# Mutating a minibinder against a bacterial nucleotidyl transferase domain

The target was a bacterial polymerase nucleotidyl transferase domain-containing protein.

Target sequence: MADVLTFPPVTDHLLVEVVRRILTIGSPFKIVLFGSHAKGTARPDSDLDLLIIEESDLPRYRRSGRYRRVLCGVFPAKDIIVWTPQEVEEWKAVPNAFISTVLAEGKLLYER

Starting binder sequence: SKKKKERYKKEFKSMSKKVKEVLENNEKLSASEYDKYLFAWELAGNSIDEVIKELMKEAASYLLEYAKKTGKEKDIKDFEDFLQ

All structures and effects were computed by comparing predicted complexes; none was measured.

## Binder helices 2 and 4

The first variant combined L43Y in binder helix 2 with D78F in helix 4, and its predicted effect was negative. L43 had rested against target D79 and I81, and D78 against target P59, but the variant could not be placed reliably. Either aromatic ring may have been too bulky. The starting design remained the incumbent, the best design so far.

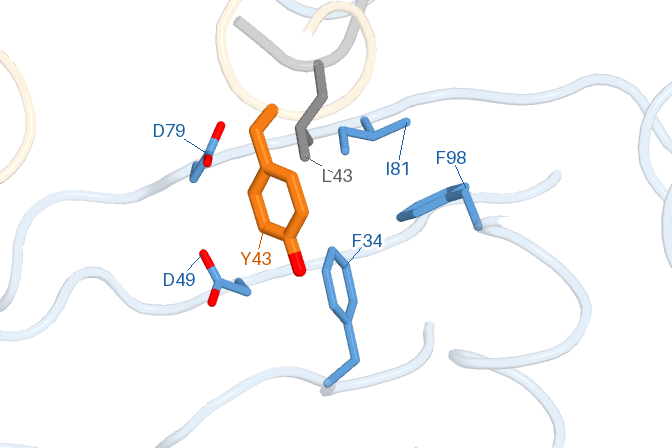
L43Y near target D79, I81 and F98, with the old side chain gray, the new one orange and target residues blue. Throughout, dashed lines are the polar contacts of just the one model drawn; the discussion ignores those that don't recur across predictions.

E42N, in helix 2, was favored by the calculation and carried forward. Glutamate had lain against target R60 and formed a salt bridge with it, whereas asparagine hydrogen-bonded to the backbone of target Y61. In this setting, a short amide reaching the backbone apparently repaid the lost charge pair.

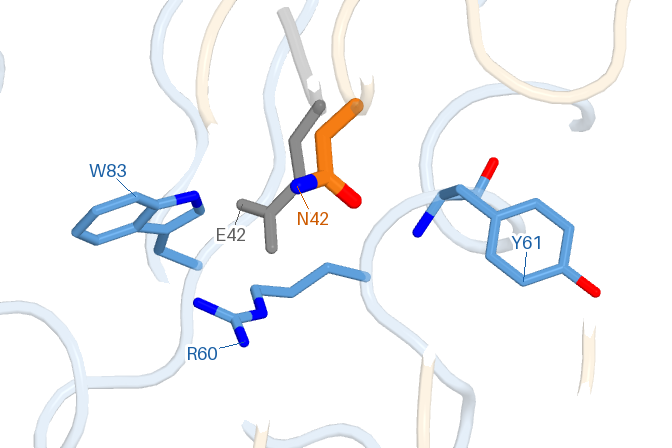
E42N beside target R60, Y61 and W83.

Pairing D35M in helix 2 with D78V was predicted to be very harmful. D35 had touched target W91 and hydrogen-bonded to the backbone of target F98, while D78 now formed a salt bridge with target R60. Neither nonpolar replacement could supply those polar interactions, which may explain why no dependable binding mode emerged.

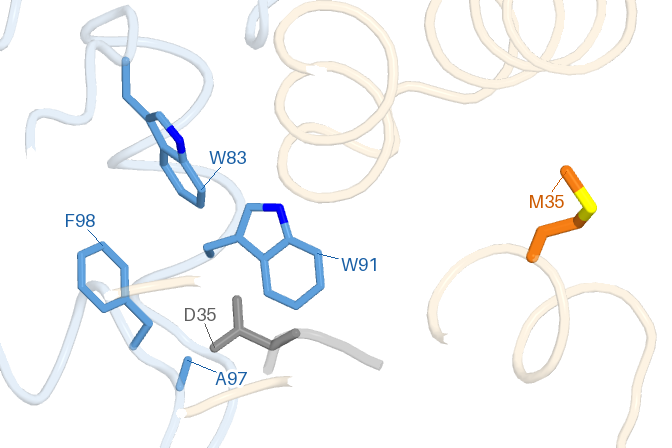
D35M, overlaid on the incumbent's pose, near target W91, A97 and F98.

D35N together with the loop mutation G71K was predicted to be harmless, though not helpful enough to keep. N35 stayed against target W91 but lost the bond to target F98, and binder L38 gained contact with the same tryptophan, perhaps compensating. Binder position 71 made no lasting target contact with either residue.

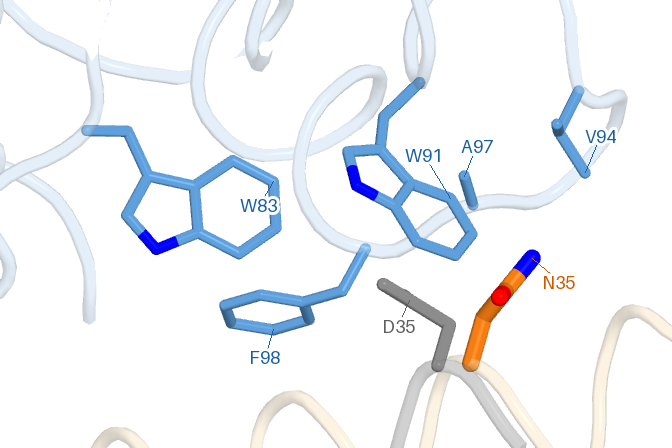
D35N among target W91, V94, A97 and F98.

The calculation strongly disfavored F82W, in helix 4. Phenylalanine had leaned on target Y61, and with tryptophan the binder's placement became uncertain. Both side chains are aromatic, so the size or shape of the double ring was the likelier problem.

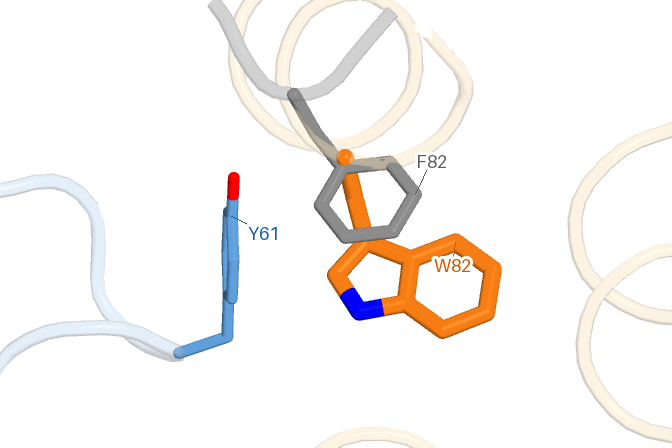
F82W next to target Y61.

A31V, in helix 2, had a neutral predicted effect and was not retained. Alanine had grazed target W91 and V94, and valine only brushed the latter, so the added methyl groups made no substantial contact.

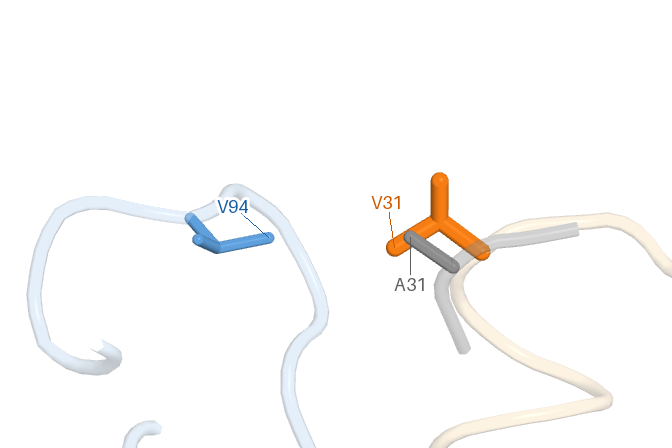
A31V next to target V94.

## The target's strands and nearby loops

F39I, in helix 2, was predicted to be helpful and joined E42N in the incumbent. Isoleucine preserved the phenylalanine's contacts with target I81 and F98 and added target W83, suggesting that a compact, branched side chain fitted this hydrophobic patch better. In helix 1, binder R7 also gained a salt bridge to target D47.

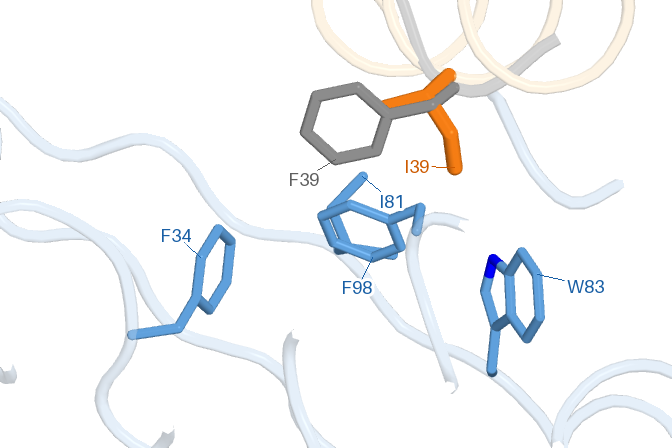
F39I among target F34, I81, W83 and F98.

For K4R in helix 1 with L38H in helix 2, the predicted effect was negative. Arginine kept the lysine's salt bridges to target D47 and D79 and its hydrogen bond to the backbone of target K78. It also touched target A77 and no longer lay close to the like charge of target R68. H38, like leucine, merely skimmed target R60. These contacts did not explain the decline.

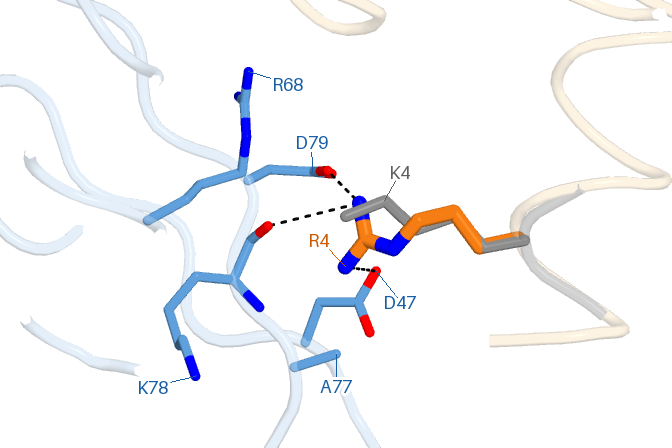
K4R near target D47, R68, A77, K78 and D79.

D78I, made alone, was strongly disfavored by the calculation. Aspartate had contacted target P59 and paired with target R60, whereas the isoleucine variant had no trustworthy position on the target. This isolated position 78 and suggested that a nonpolar side chain was a poor substitute for an acid beside that arginine.

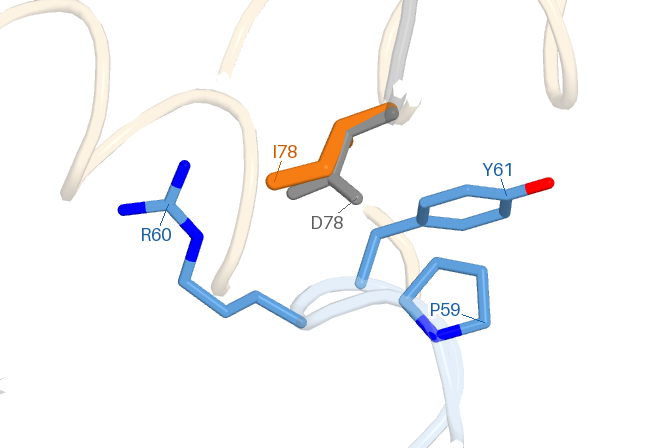
D78I, overlaid on the incumbent's pose, beside target P59, R60 and Y61.

R7K was predicted to be harmless and left the incumbent in place. Arginine had formed salt bridges with target D47 and D79, while lysine made no persistent contact. Those bridges seemed dispensable, possibly because binder K4 already engaged both acids.

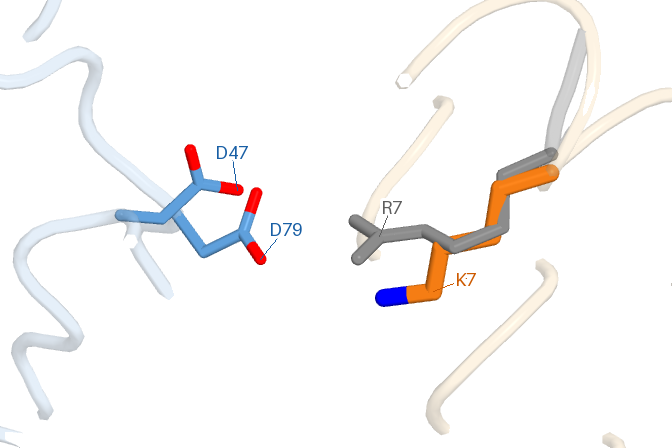
R7K near target D47 and D79.

## The patches around target R60 and W91

The helix 4 mutations D78M and D81F together had a strongly negative predicted effect. Binder D81 had touched target P59, hydrogen-bonded to target Y61 and paired with target R62, while D78 paired with target R60. No reliable complex was obtained. Removing both acids from beside this basic stretch was a plausible cause, although the share due to D81F was unknown.

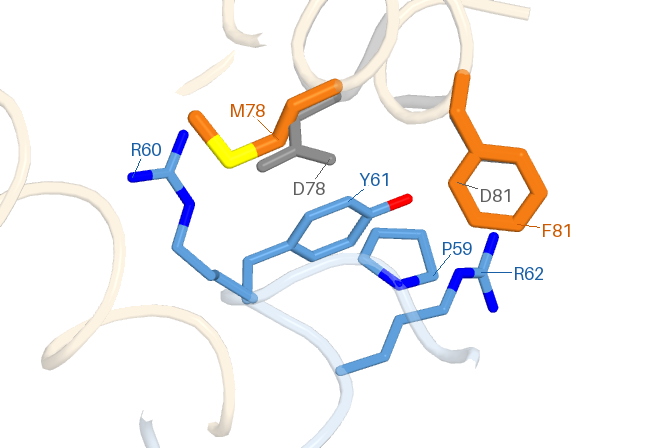
D78M and D81F, overlaid on the incumbent's pose, along target P59, R60, Y61 and R62.

Combining D35F with L43I was predicted to be very harmful. D35 had sat against target W91 and A97 while bonding to the backbone of target F98, and L43 had covered target D79 and I81. The variant's placement was unresolved. Phenylalanine's inability to make that hydrogen bond, isoleucine's different branching, or both could have been responsible.

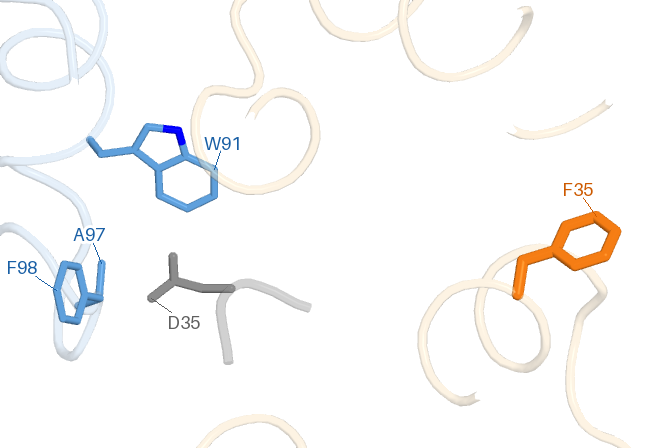
D35F, overlaid on the incumbent's pose, beside target W91, A97 and F98.

The charge reversal D35K was heavily disfavored by the calculation. Lysine lay against target W91 and V94 but gave up target A97 and the bond to target F98. A backbone NH needs an acceptor, which aspartate offers and lysine does not, so this loss probably mattered. Elsewhere, binder L38 and I39 gained contact with target W91, and binder K3 approached the like charge of target R43.

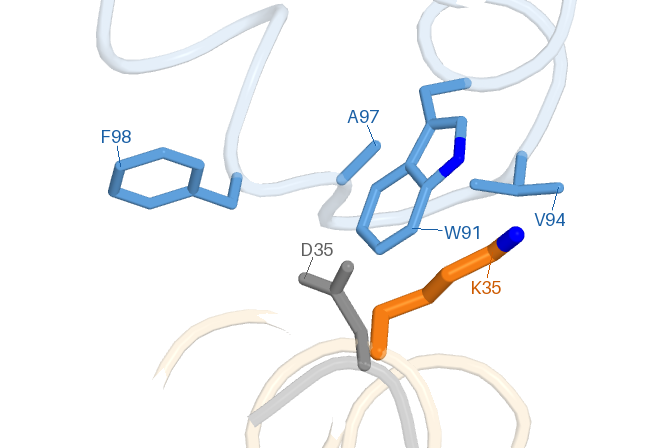
D35K among target W91, V94, A97 and F98.

The reversion N42E, made with D78E, had a strongly positive predicted effect, and both mutations entered the incumbent. N42 had contacted only target Y61. E42 instead regained the salt bridge to target R60, rested against that arginine and target I81, and hydrogen-bonded to target W83 and the backbone of target V82. E78 lay along target P59 and R60, exchanging the aspartate's salt bridge for hydrogen bonds to the backbone of target R60 and Y61. Binder Y34 gained contact with target W91, while the salt bridges from binder R7 to target D47 and from binder D75 to target R60 disappeared.

Glutamate at position 42 had earlier fared worse than asparagine, when the binder carried F39 and D78, so its value apparently depended on its surroundings. Perhaps the longer E78 reached the backbone and left the target's arginine free for E42, but neither mutation could be credited alone.

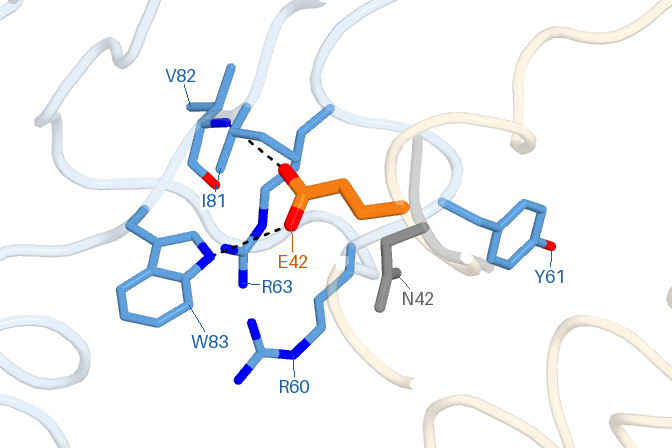
N42E among target R60, Y61, I81, V82 and W83.

## Around target Y61 and along binder helix 2

W41L in helix 2, paired with E78G, was predicted to be very harmful. Tryptophan had pressed against target Y61, which leucine hardly reached. G78 made a hydrogen bond to that tyrosine through its own backbone but lacked the glutamate's contacts with target P59 and R60. Binder D81 also lost its hold on target Y61, and binder E42 its bond to target V82. Either truncation could have loosened the region.

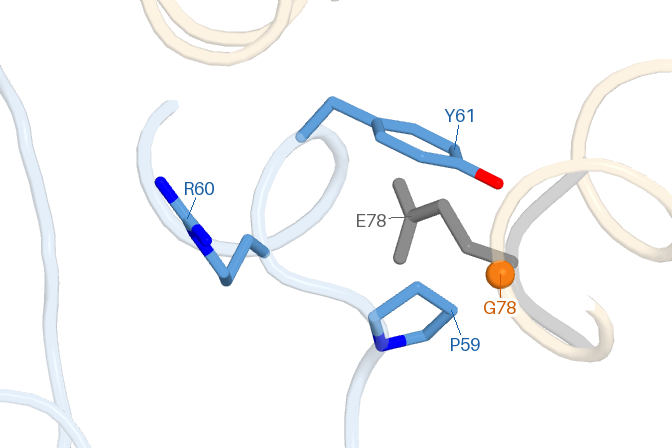
E78G beside target P59, R60 and Y61.

The predicted effect of F82N was strongly negative. Asparagine scarcely met target Y61, where phenylalanine had packed, and binder E42 lost its contacts with target I81 and V82. New salt bridges from helix 1 did not make up the difference. Together with F82W, this suggested that the site needed a nonpolar group of about phenylalanine's size.

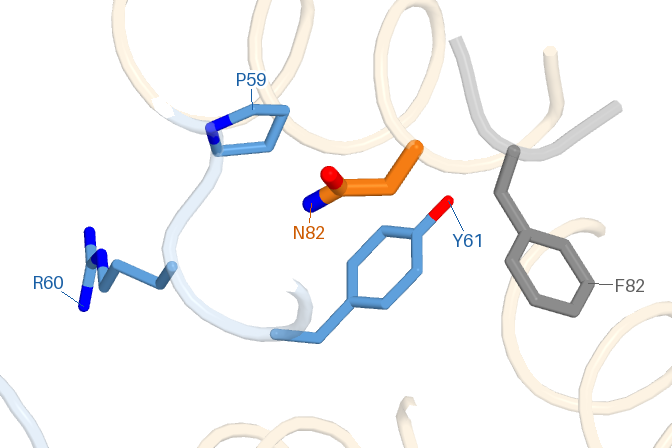
F82N near target P59, R60 and Y61.

G45L, in helix 2, was strongly disfavored by the calculation. Leucine made real contact with target Y61, which glycine had only grazed, but binder Y34 lost target W91 and binder D35 lost target A97. The extra bulk may have shifted the helix, gaining some contacts at the expense of more useful ones.

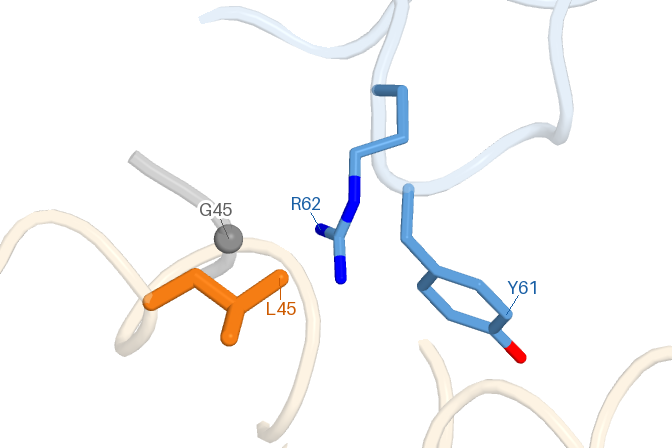
G45L beside target Y61 and R62.

D35N with the reversion I39F was predicted to be very harmful. N35 kept target W91 and the backbone bond to target F98 but lost target A97. F39 touched target F34, I81 and F98, but no longer target W83. Since D35N had been tolerated alongside G71K and F39I had helped alone, the reversion was the likelier cause, although the background had since changed.

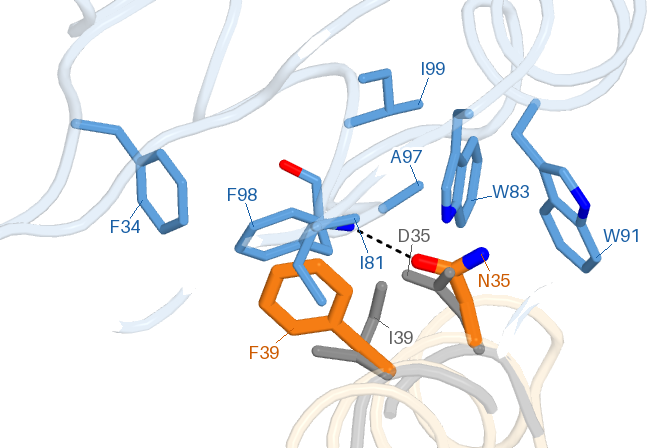
D35N and I39F among target F34, I81, W83, W91, A97 and F98.

A31L had a large negative predicted effect. Leucine settled against target V94, which alanine had only brushed, and binder D75 and E78 gained salt bridges to target R60. However, binder Y34 lost target W91 and binder D81 stopped packing against target Y61. As valine had been tolerated in an earlier background, leucine's longer reach may have nudged the binder out of position.

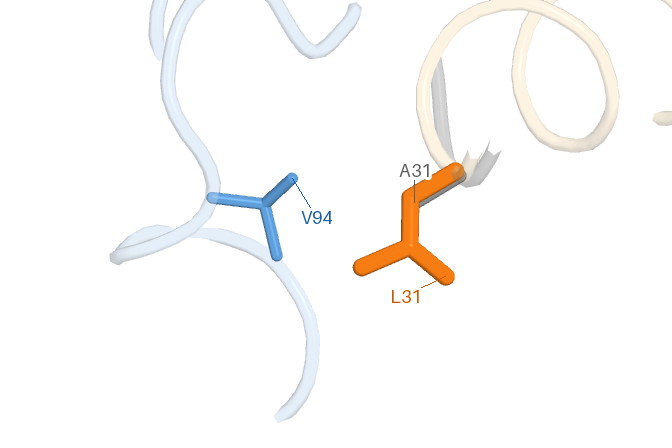
A31L next to target V94.

## The whole interface

The best design was the incumbent established by N42E and D78E. Because position 42 had returned to glutamate, it differed from the start only by F39I and D78E. The calculation strongly favored it over the starting design and modelled its interface with confidence.

Final binder sequence: SKKKKERYKKEFKSMSKKVKEVLENNEKLSASEYDKYLIAWELAGNSIDEVIKELMKEAASYLLEYAKKTGKEKDIKEFEDFLQ

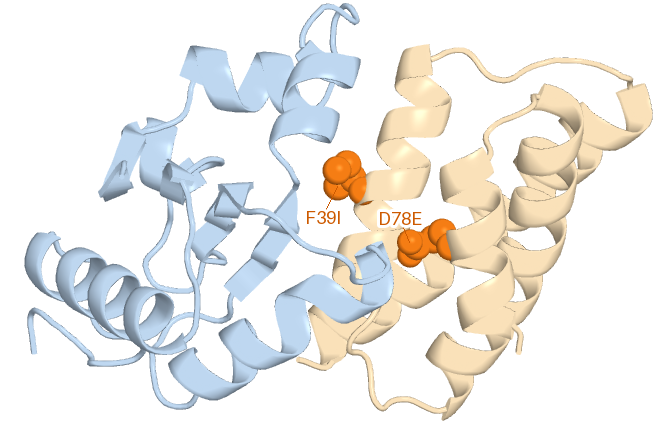
The final complex, with the target pale blue, the binder pale orange and the side chains from F39I and D78E as orange spheres.

The predictions favored acidic binder residues facing the target's stretch from P59 to R62, above all E42 and E78 in combination, with D81 alongside. They also favored keeping binder W41 and F82 against target Y61, and a compact isoleucine at position 39 against target I81, W83 and F98. Position 35 appeared to need a small hydrogen-bond acceptor near the backbone of target F98, with aspartate the safest choice. Binder L43 covered target D79 and I81, and binder K4 paired with target D47 and D79, although these two, like W41 and D81, were never mutated alone.

The predictions argued against nonpolar residues at binder positions 35 and 78, a positive charge at 35, tryptophan or asparagine at 82, and leucine in place of the small residues at 31 and 45, where added contact came with a poorer modelled interface.